Designing a helical binder for a PaaI family thioesterase

How does a small helical protein grip a surface that mixes oil with charge? On this PaaI family thioesterase from Hyphomicrobiales, the site is a set of strands and loops where hydrophobic side chains lie among charged ones. A partner must cover the former without stranding the latter away from water.

Here is the target: MKIADIFGADIPFVGFCGIEPIESGGGRSRLEVDVMRHHGNQMGVAHGGLLMTLLDVCMGSAARSAVGSNVLTVDMQTAFIAPASGRLVGQGRVVRAGKSLVFVEADITNAQGDLVCRGTAVFKTAKPVPK

And here is the starting binder, with 94 residues: SDEDDEEDRRIMQERMNHLDGAMERAERIPTDEIKEAAAAFVLEVLSDLREDVEEDEDLNPETREAGRAWVRANKEKWRAIYAEARERARRERQ

A model of the two together, with the target as the first chain:
């Protein structure tokens, strides 16, 4: 299994999904994925699980860029707005970063710029793992 | 400024709205043991938010007080939910 470097974090599942890190910094992020047959549900469009994964990594990456440390998902809410296919763009944005909690939102758009999925989340800052 | 104060209120409302959704879903849990665990988790998150609200030196005082009051009210509610779920779960084990 390939090691997935997501802005300095090794997240093998995200790499397995073929999600590509594009940009992260200042509480913002952008990641992209090409929807392939193995991402699809029985209707031939992106499975909701892929969309939730893209949202989670977009929001988590935005949060990490704002606080400079690892974060853990506390709660995530998702709206599946339209069928998703082709090249998808996930963009995360920090709403507010506190000492403990980071509130984030993200959108997924298709190649036409249409909104296909939206999420909001709370992350908790994690202490560094002892060496 | 008035614009900075309005932005503070908007952001605080977004944080509250997200957590309101999570709490509404947790409140509807029918299984006492699961609800007890969810309530403990809600209380932990509310405590974290309280600390963040107190430590945010850039937050205007009126919005800080609104956050304090909102957290205080919800912690009171969820402490009661936690205690009730815990007691019911214990009785069911006997």

Every structure and outcome we discuss is computed, and none is measured. Each step mutates the best binder so far, the incumbent, and is compared with it.

We begin with E14->S/H18->S/F41->I/D58->S. In helix 1, E14 rests on target V95 and H18 hydrogen-bonds to target D75 and T120. F41 in helix 2 meets target V74, and loop residue D58 grazes target R96. The modelled interaction gets much weaker, with no reliable pose. Losing the histidine's bonds is a plausible cause, though not isolated.

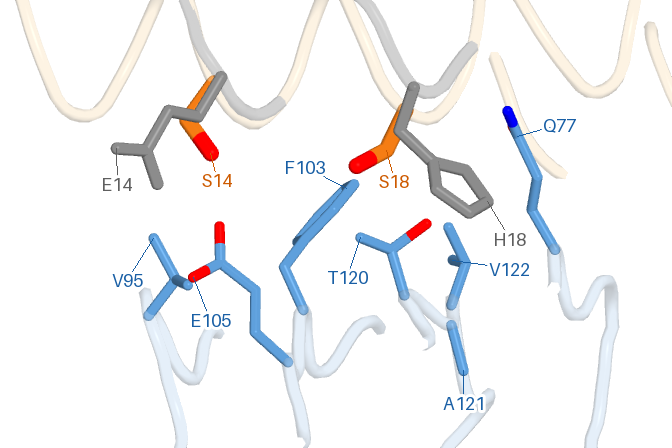
H18->S and E14->S near target Q77, V95 and T120, with old side chains gray, new ones orange and target residues blue. Here and below, any dashes link polar atoms that lie close in one sampled model; the description keeps to bonds found in a majority of the models.

Next comes E14->N/E55->Q, changing the glutamate on target V95 and a helix 2 glutamate paired with target K99. This is predicted to be strongly deleterious. No dependable pose emerges, so we cannot say which mutation is responsible.

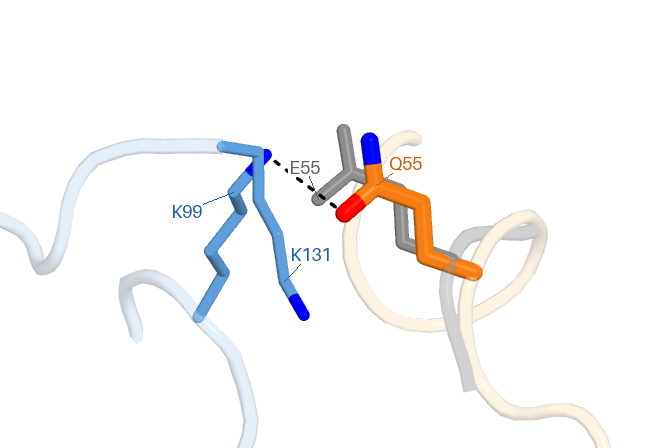
E55->Q near target K99 and K131.

Step three is I11->D/R15->Q/A80->G/E92->R. In helix 1, I11 touches target R96, and R15 lies against target R96 and F103. The helix 3 pair has no lasting contact. The modelled interaction weakens. Q15 gains a hydrogen bond to target R96, but D11 puts a charge against target V95 and glycine may loosen helix 3, perhaps outweighing that gain.

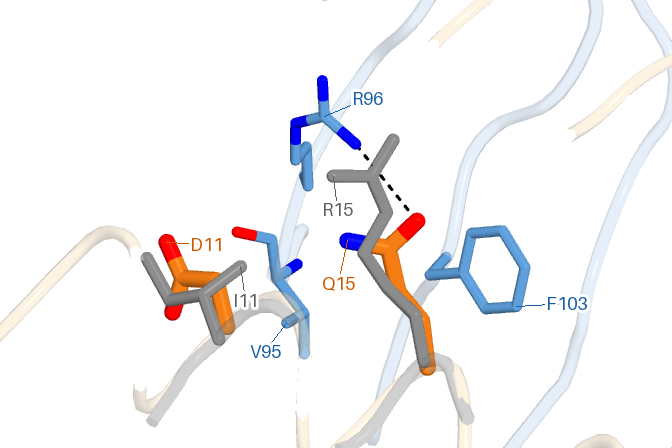
R15->Q and I11->D near target V95, R96 and F103.

Now consider E24->A, at a helix 1 position with no steady target contact. It is predicted to be beneficial and joins the incumbent. Alanine makes no contact either, so the interface offers no explanation, though alanine does favor helices.

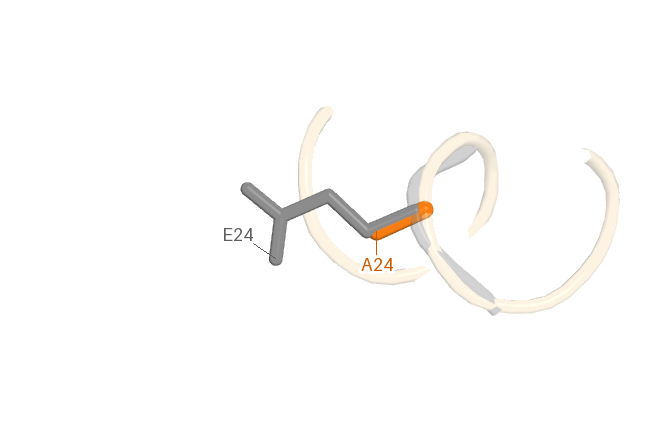
E24->A, with no target residue near enough to draw.

R15->M replaces the arginine that leans on target F103, close to the like charge of target R96. The predicted effect is neutral, and the incumbent stays. M15 packs against target L101 and F103, and binder D8 pairs with target R96, but binder H18 loses a backbone hydrogen bond to target Q77. Gains and losses may cancel.

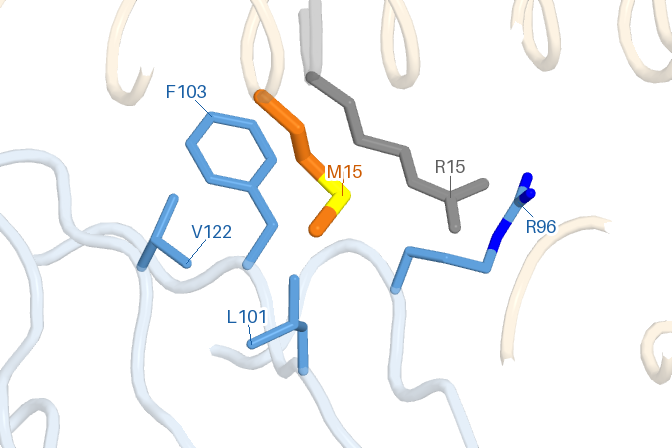
R15->M among target R96, L101, F103 and V122.

Step six is F41->Y/D48->E/E55->D/D58->T. Their starting partners on the target are, respectively, V74, K124, K99 and, faintly, R96. The modelled interaction is far weaker, and no trustworthy pose remains. The salt bridges at 48 and 55 might depend on reach as well as charge.

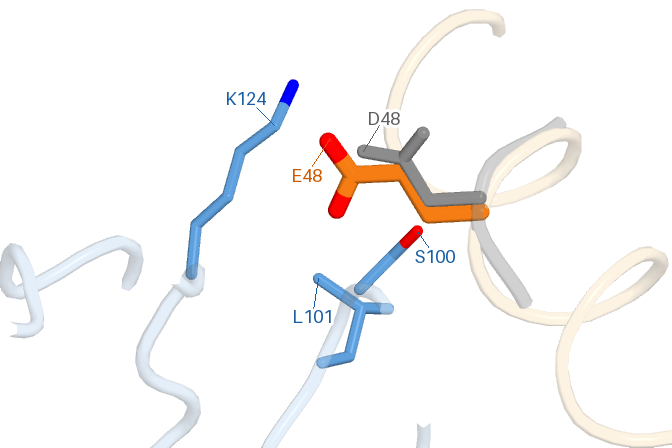
D48->E overlaid on the earlier pose, near target S100, L101 and K124.

H18->N changes only the histidine, which bonds to target D75 and T120 and nestles against target Q77, A121 and V122. The prediction is strongly deleterious. N18 touches target F103 and V122 but makes none of the hydrogen bonds. The ring apparently supplies both reach and packing surface that a small amide lacks.

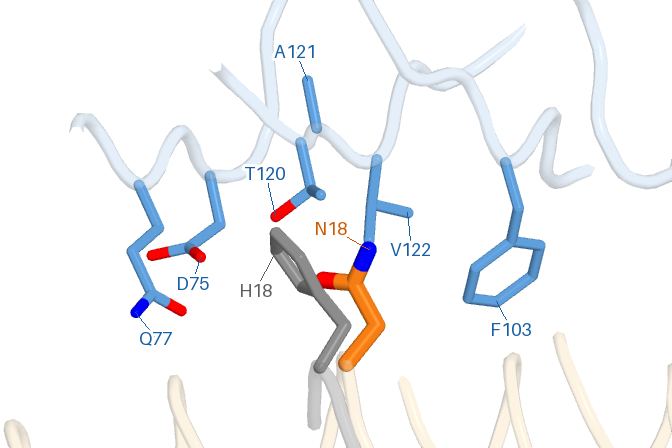
H18->N near target D75, Q77, T120 and V122.

Take L49->P/E55->L/D56->E. L49 in helix 2 contacts target F103, E55 pairs with target K99, and loop residue D56 pairs with target R96. The modelled interaction gets much weaker, leaving no credible pose. Proline, which disrupts helices, is one suspect.

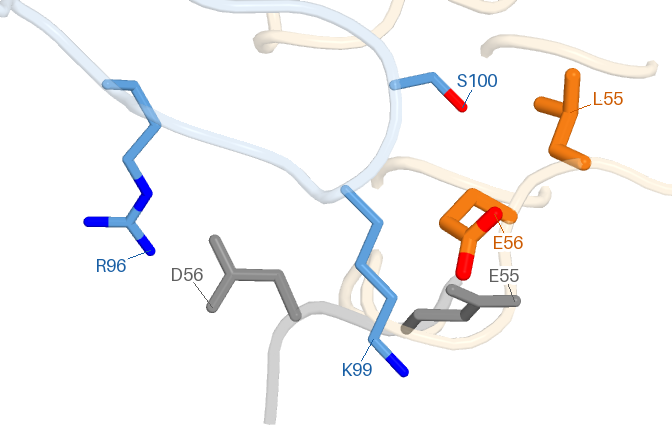
E55->L and D56->E overlaid on the earlier pose, near target R96, K99 and S100.

Step nine, R15->M/L49->F, changes two residues that lie on target F103. The modelled interaction strengthens, and both mutations are kept. M15 touches target R96 and F103, and F49 also meets F103. Since methionine alone was neutral, the larger aromatic probably improves the packing, by itself or together with M15.

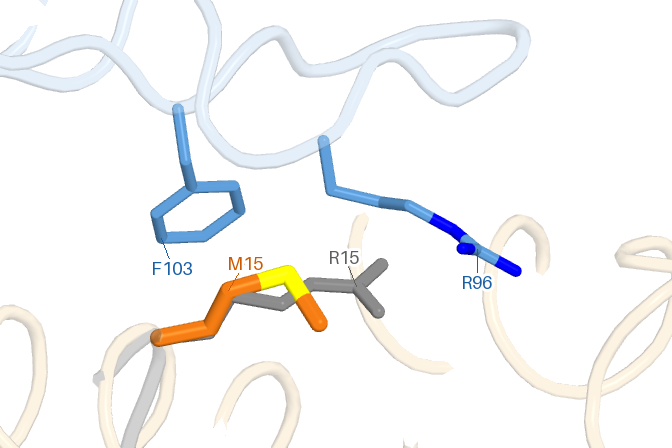
R15->M beside target R96 and F103.

Then we have D8->N/G21->R/E55->A/A73->E. D8 and G21, in helix 1, graze target R96 and Q77 respectively. E55 now only brushes target K99, and A73 in helix 3 has no steady contact. The set is predicted to be beneficial and is carried forward. N8 hydrogen-bonds to target R96, while R21 forms a salt bridge with target D75 and lies along target Q77. These are plausible contributors, though neither is tested alone.

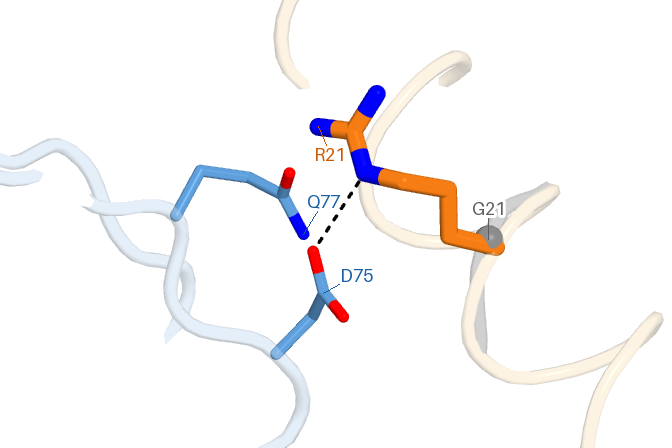
G21->R near target D75 and Q77, with the old binder overlaid on the new pose.

Step eleven is L19->H/E44->P/D48->R/L59->T. L19 in helix 1 skims target V74, L101 and V122, and loop residue L59 skims target R96. E44 and D48 in helix 2 both pair with target K124. The modelled interaction weakens sharply, without a reliable pose. Replacing that lysine's partners with a helix breaker and a positive charge is a likely cause.

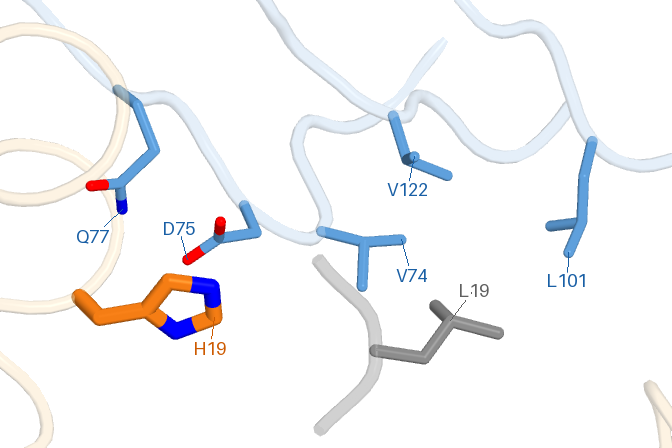
L19->H overlaid on the earlier pose, near target V74, L101 and V122.

V53->A/G67->A/R72->K alters positions in helices 2 and 3 that have no steady target contact. The modelled interaction gets stronger, and this becomes the incumbent. The new residues make no contact either, so any explanation is indirect; the alanines may stabilize the helices.

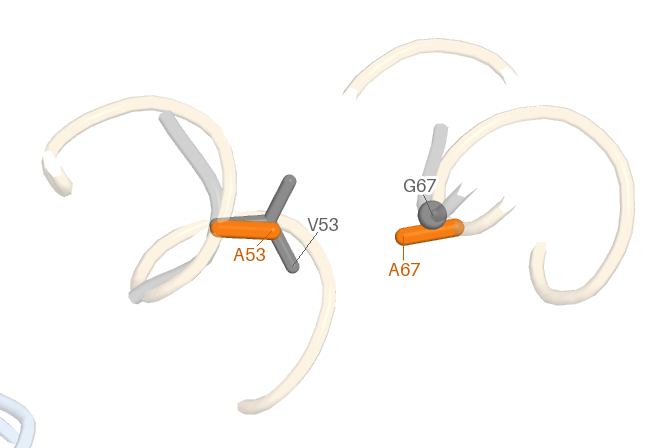
V53->A and G67->A, with no target residue near enough to draw.

Now to M15->Y/F49->Y/D56->H. At this point M15 covers target F103 and V122, F49 rests on target L101, and D56 pairs with target R96. The predicted effect is heavily deleterious. Y15 keeps its neighbors and adds target L101, but Y49 hardly reaches that leucine. H56 forms no salt bridge, and target R96 trades binder N8 and I11 for binder D52. Added bulk and lost charge may both disturb the fit.

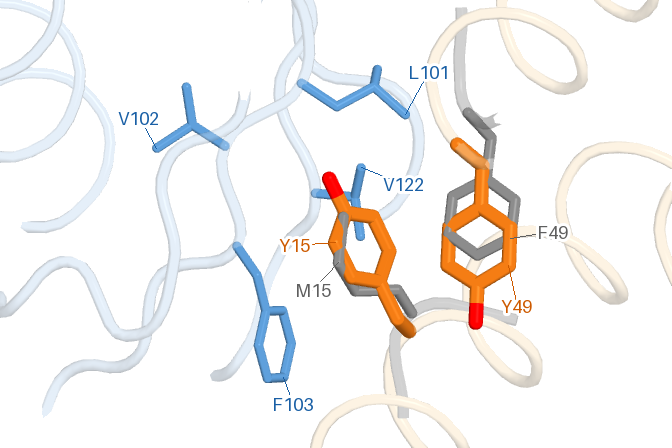
M15->Y and F49->Y near target L101, F103 and V122.

Step fourteen is H18->P/V45->W/E51->D/D56->W. H18 bonds to target D75 and T120, and D56 pairs with target R96. In helix 2, V45 sits on target V74 and L101, while E51 has no steady partner. The modelled interaction is much weaker, with no convincing pose. Losing the histidine could suffice, and tryptophan may crowd the space valine filled.

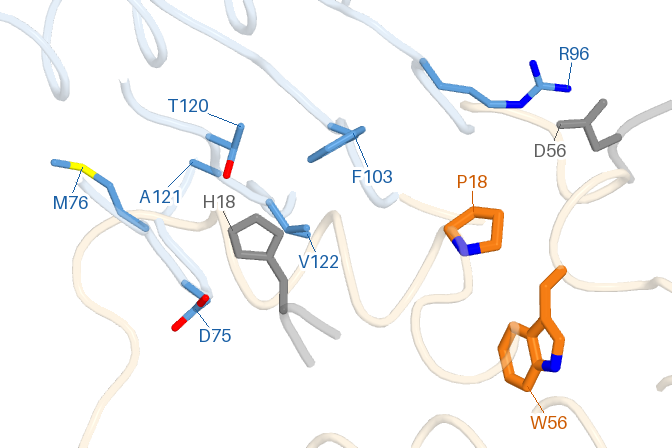
H18->P and D56->W overlaid on the earlier pose, near target D75, R96 and T120.

F49->R/D56->E changes the ring on target L101 and the aspartate paired with target R96. This is predicted to be severely deleterious, and the pose is uncertain. Arginine probably suits the hydrophobic patch poorly, although the longer acid could also contribute.

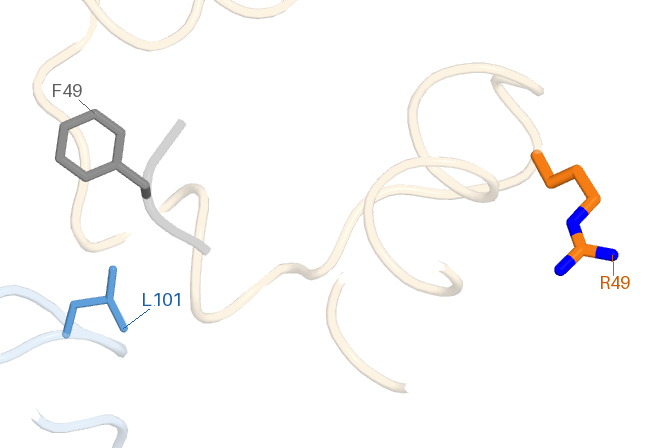
F49->R overlaid on the earlier pose, beside target L101.

Consider M15->I/L19->M/F49->A/E51->D. M15 lies on target F103 and V122, F49 on target L101, and L19 at the fringe of that patch; E51 has no steady contact. The modelled interaction gets weaker. I15 keeps the same partners, but M19 and A49 only brush target L101. Removing the ring probably leaves a gap.

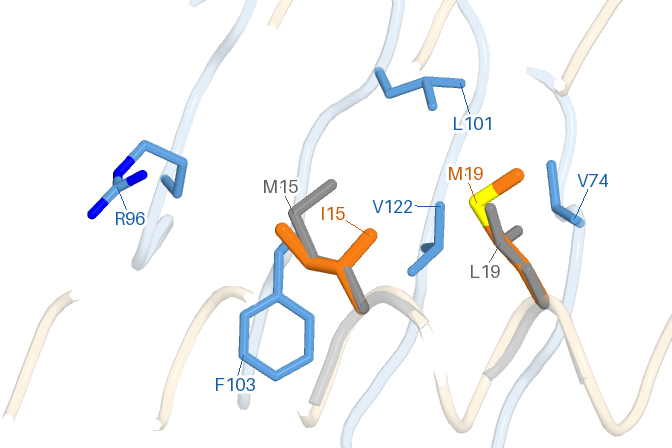
M15->I and L19->M near target V74, L101, F103 and V122.

Step seventeen is A22->Q/R25->Y/D56->Y. In helix 1, A22 grazes target V74 and D75, while R25 bonds to the backbone of target V74 and pairs with target D75. D56 pairs with target R96. The prediction is deleterious. Q22 still only grazes, Y25 loses steady contact, and Y56 lies against target R96 and G98. Packing seemingly fails to repay the lost salt bridges.

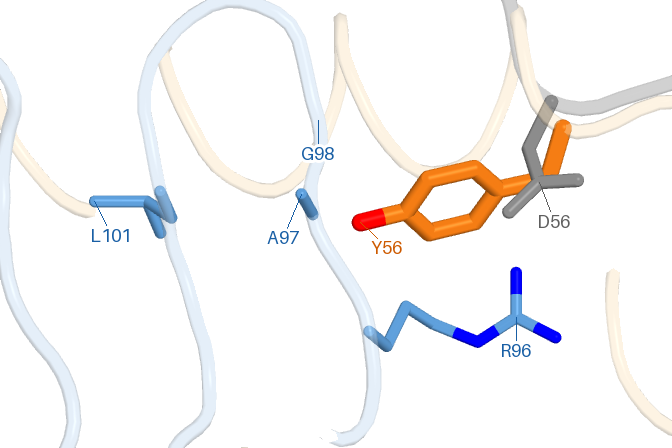
D56->Y near target R96 and G98.

The best design is therefore the incumbent from step twelve, with a modelled interaction far stronger than at the start and a confidently predicted interface. It carries D8->N/R15->M/G21->R/E24->A/L49->F/V53->A/E55->A/G67->A/R72->K/A73->E.

Its sequence is: SDEDDEENRRIMQEMMNHLDRAMARAERIPTDEIKEAAAAFVLEVLSDFREDAEADEDLNPETREAARAWVKENKEKWRAIYAEARERARRERQ

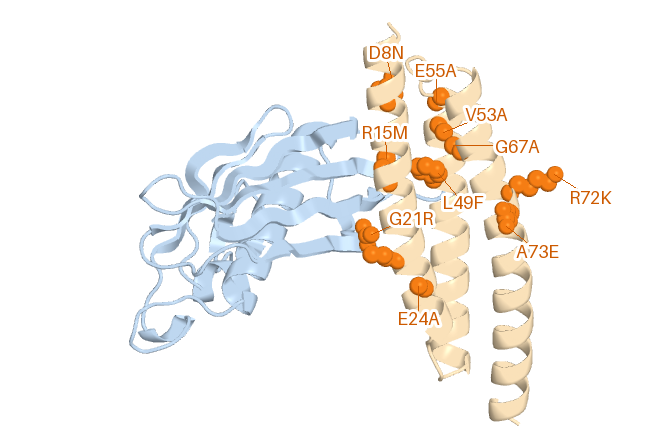
The final complex, with the target pale blue, the binder pale orange and side chains changed from the start as orange spheres.

So what does this target want? Most clearly, the predictions favor histidine at binder position 18, bonded to target D75 and T120. They also favor hydrophobic cover for target V74, L101, F103 and V122, provided by binder I11, M15, V45 and F49.

Around that patch, the favored design matches charges: binder R21 and R25 meet target D75, binder E44 and D48 meet target K124, and binder D56 meets target R96, helped by a hydrogen bond from binder N8. Binder D52 holds the backbone of target K99, S100 and L101. Away from the interface, helix-friendly alanines appear helpful.

The predictions argue against replacing H18. More tentatively, because these mutations come in groups, they disfavor prolines in the contacting helices, a charged or tiny residue at 49, and giving up the salt bridges of binder R25, E44, D48 and D56.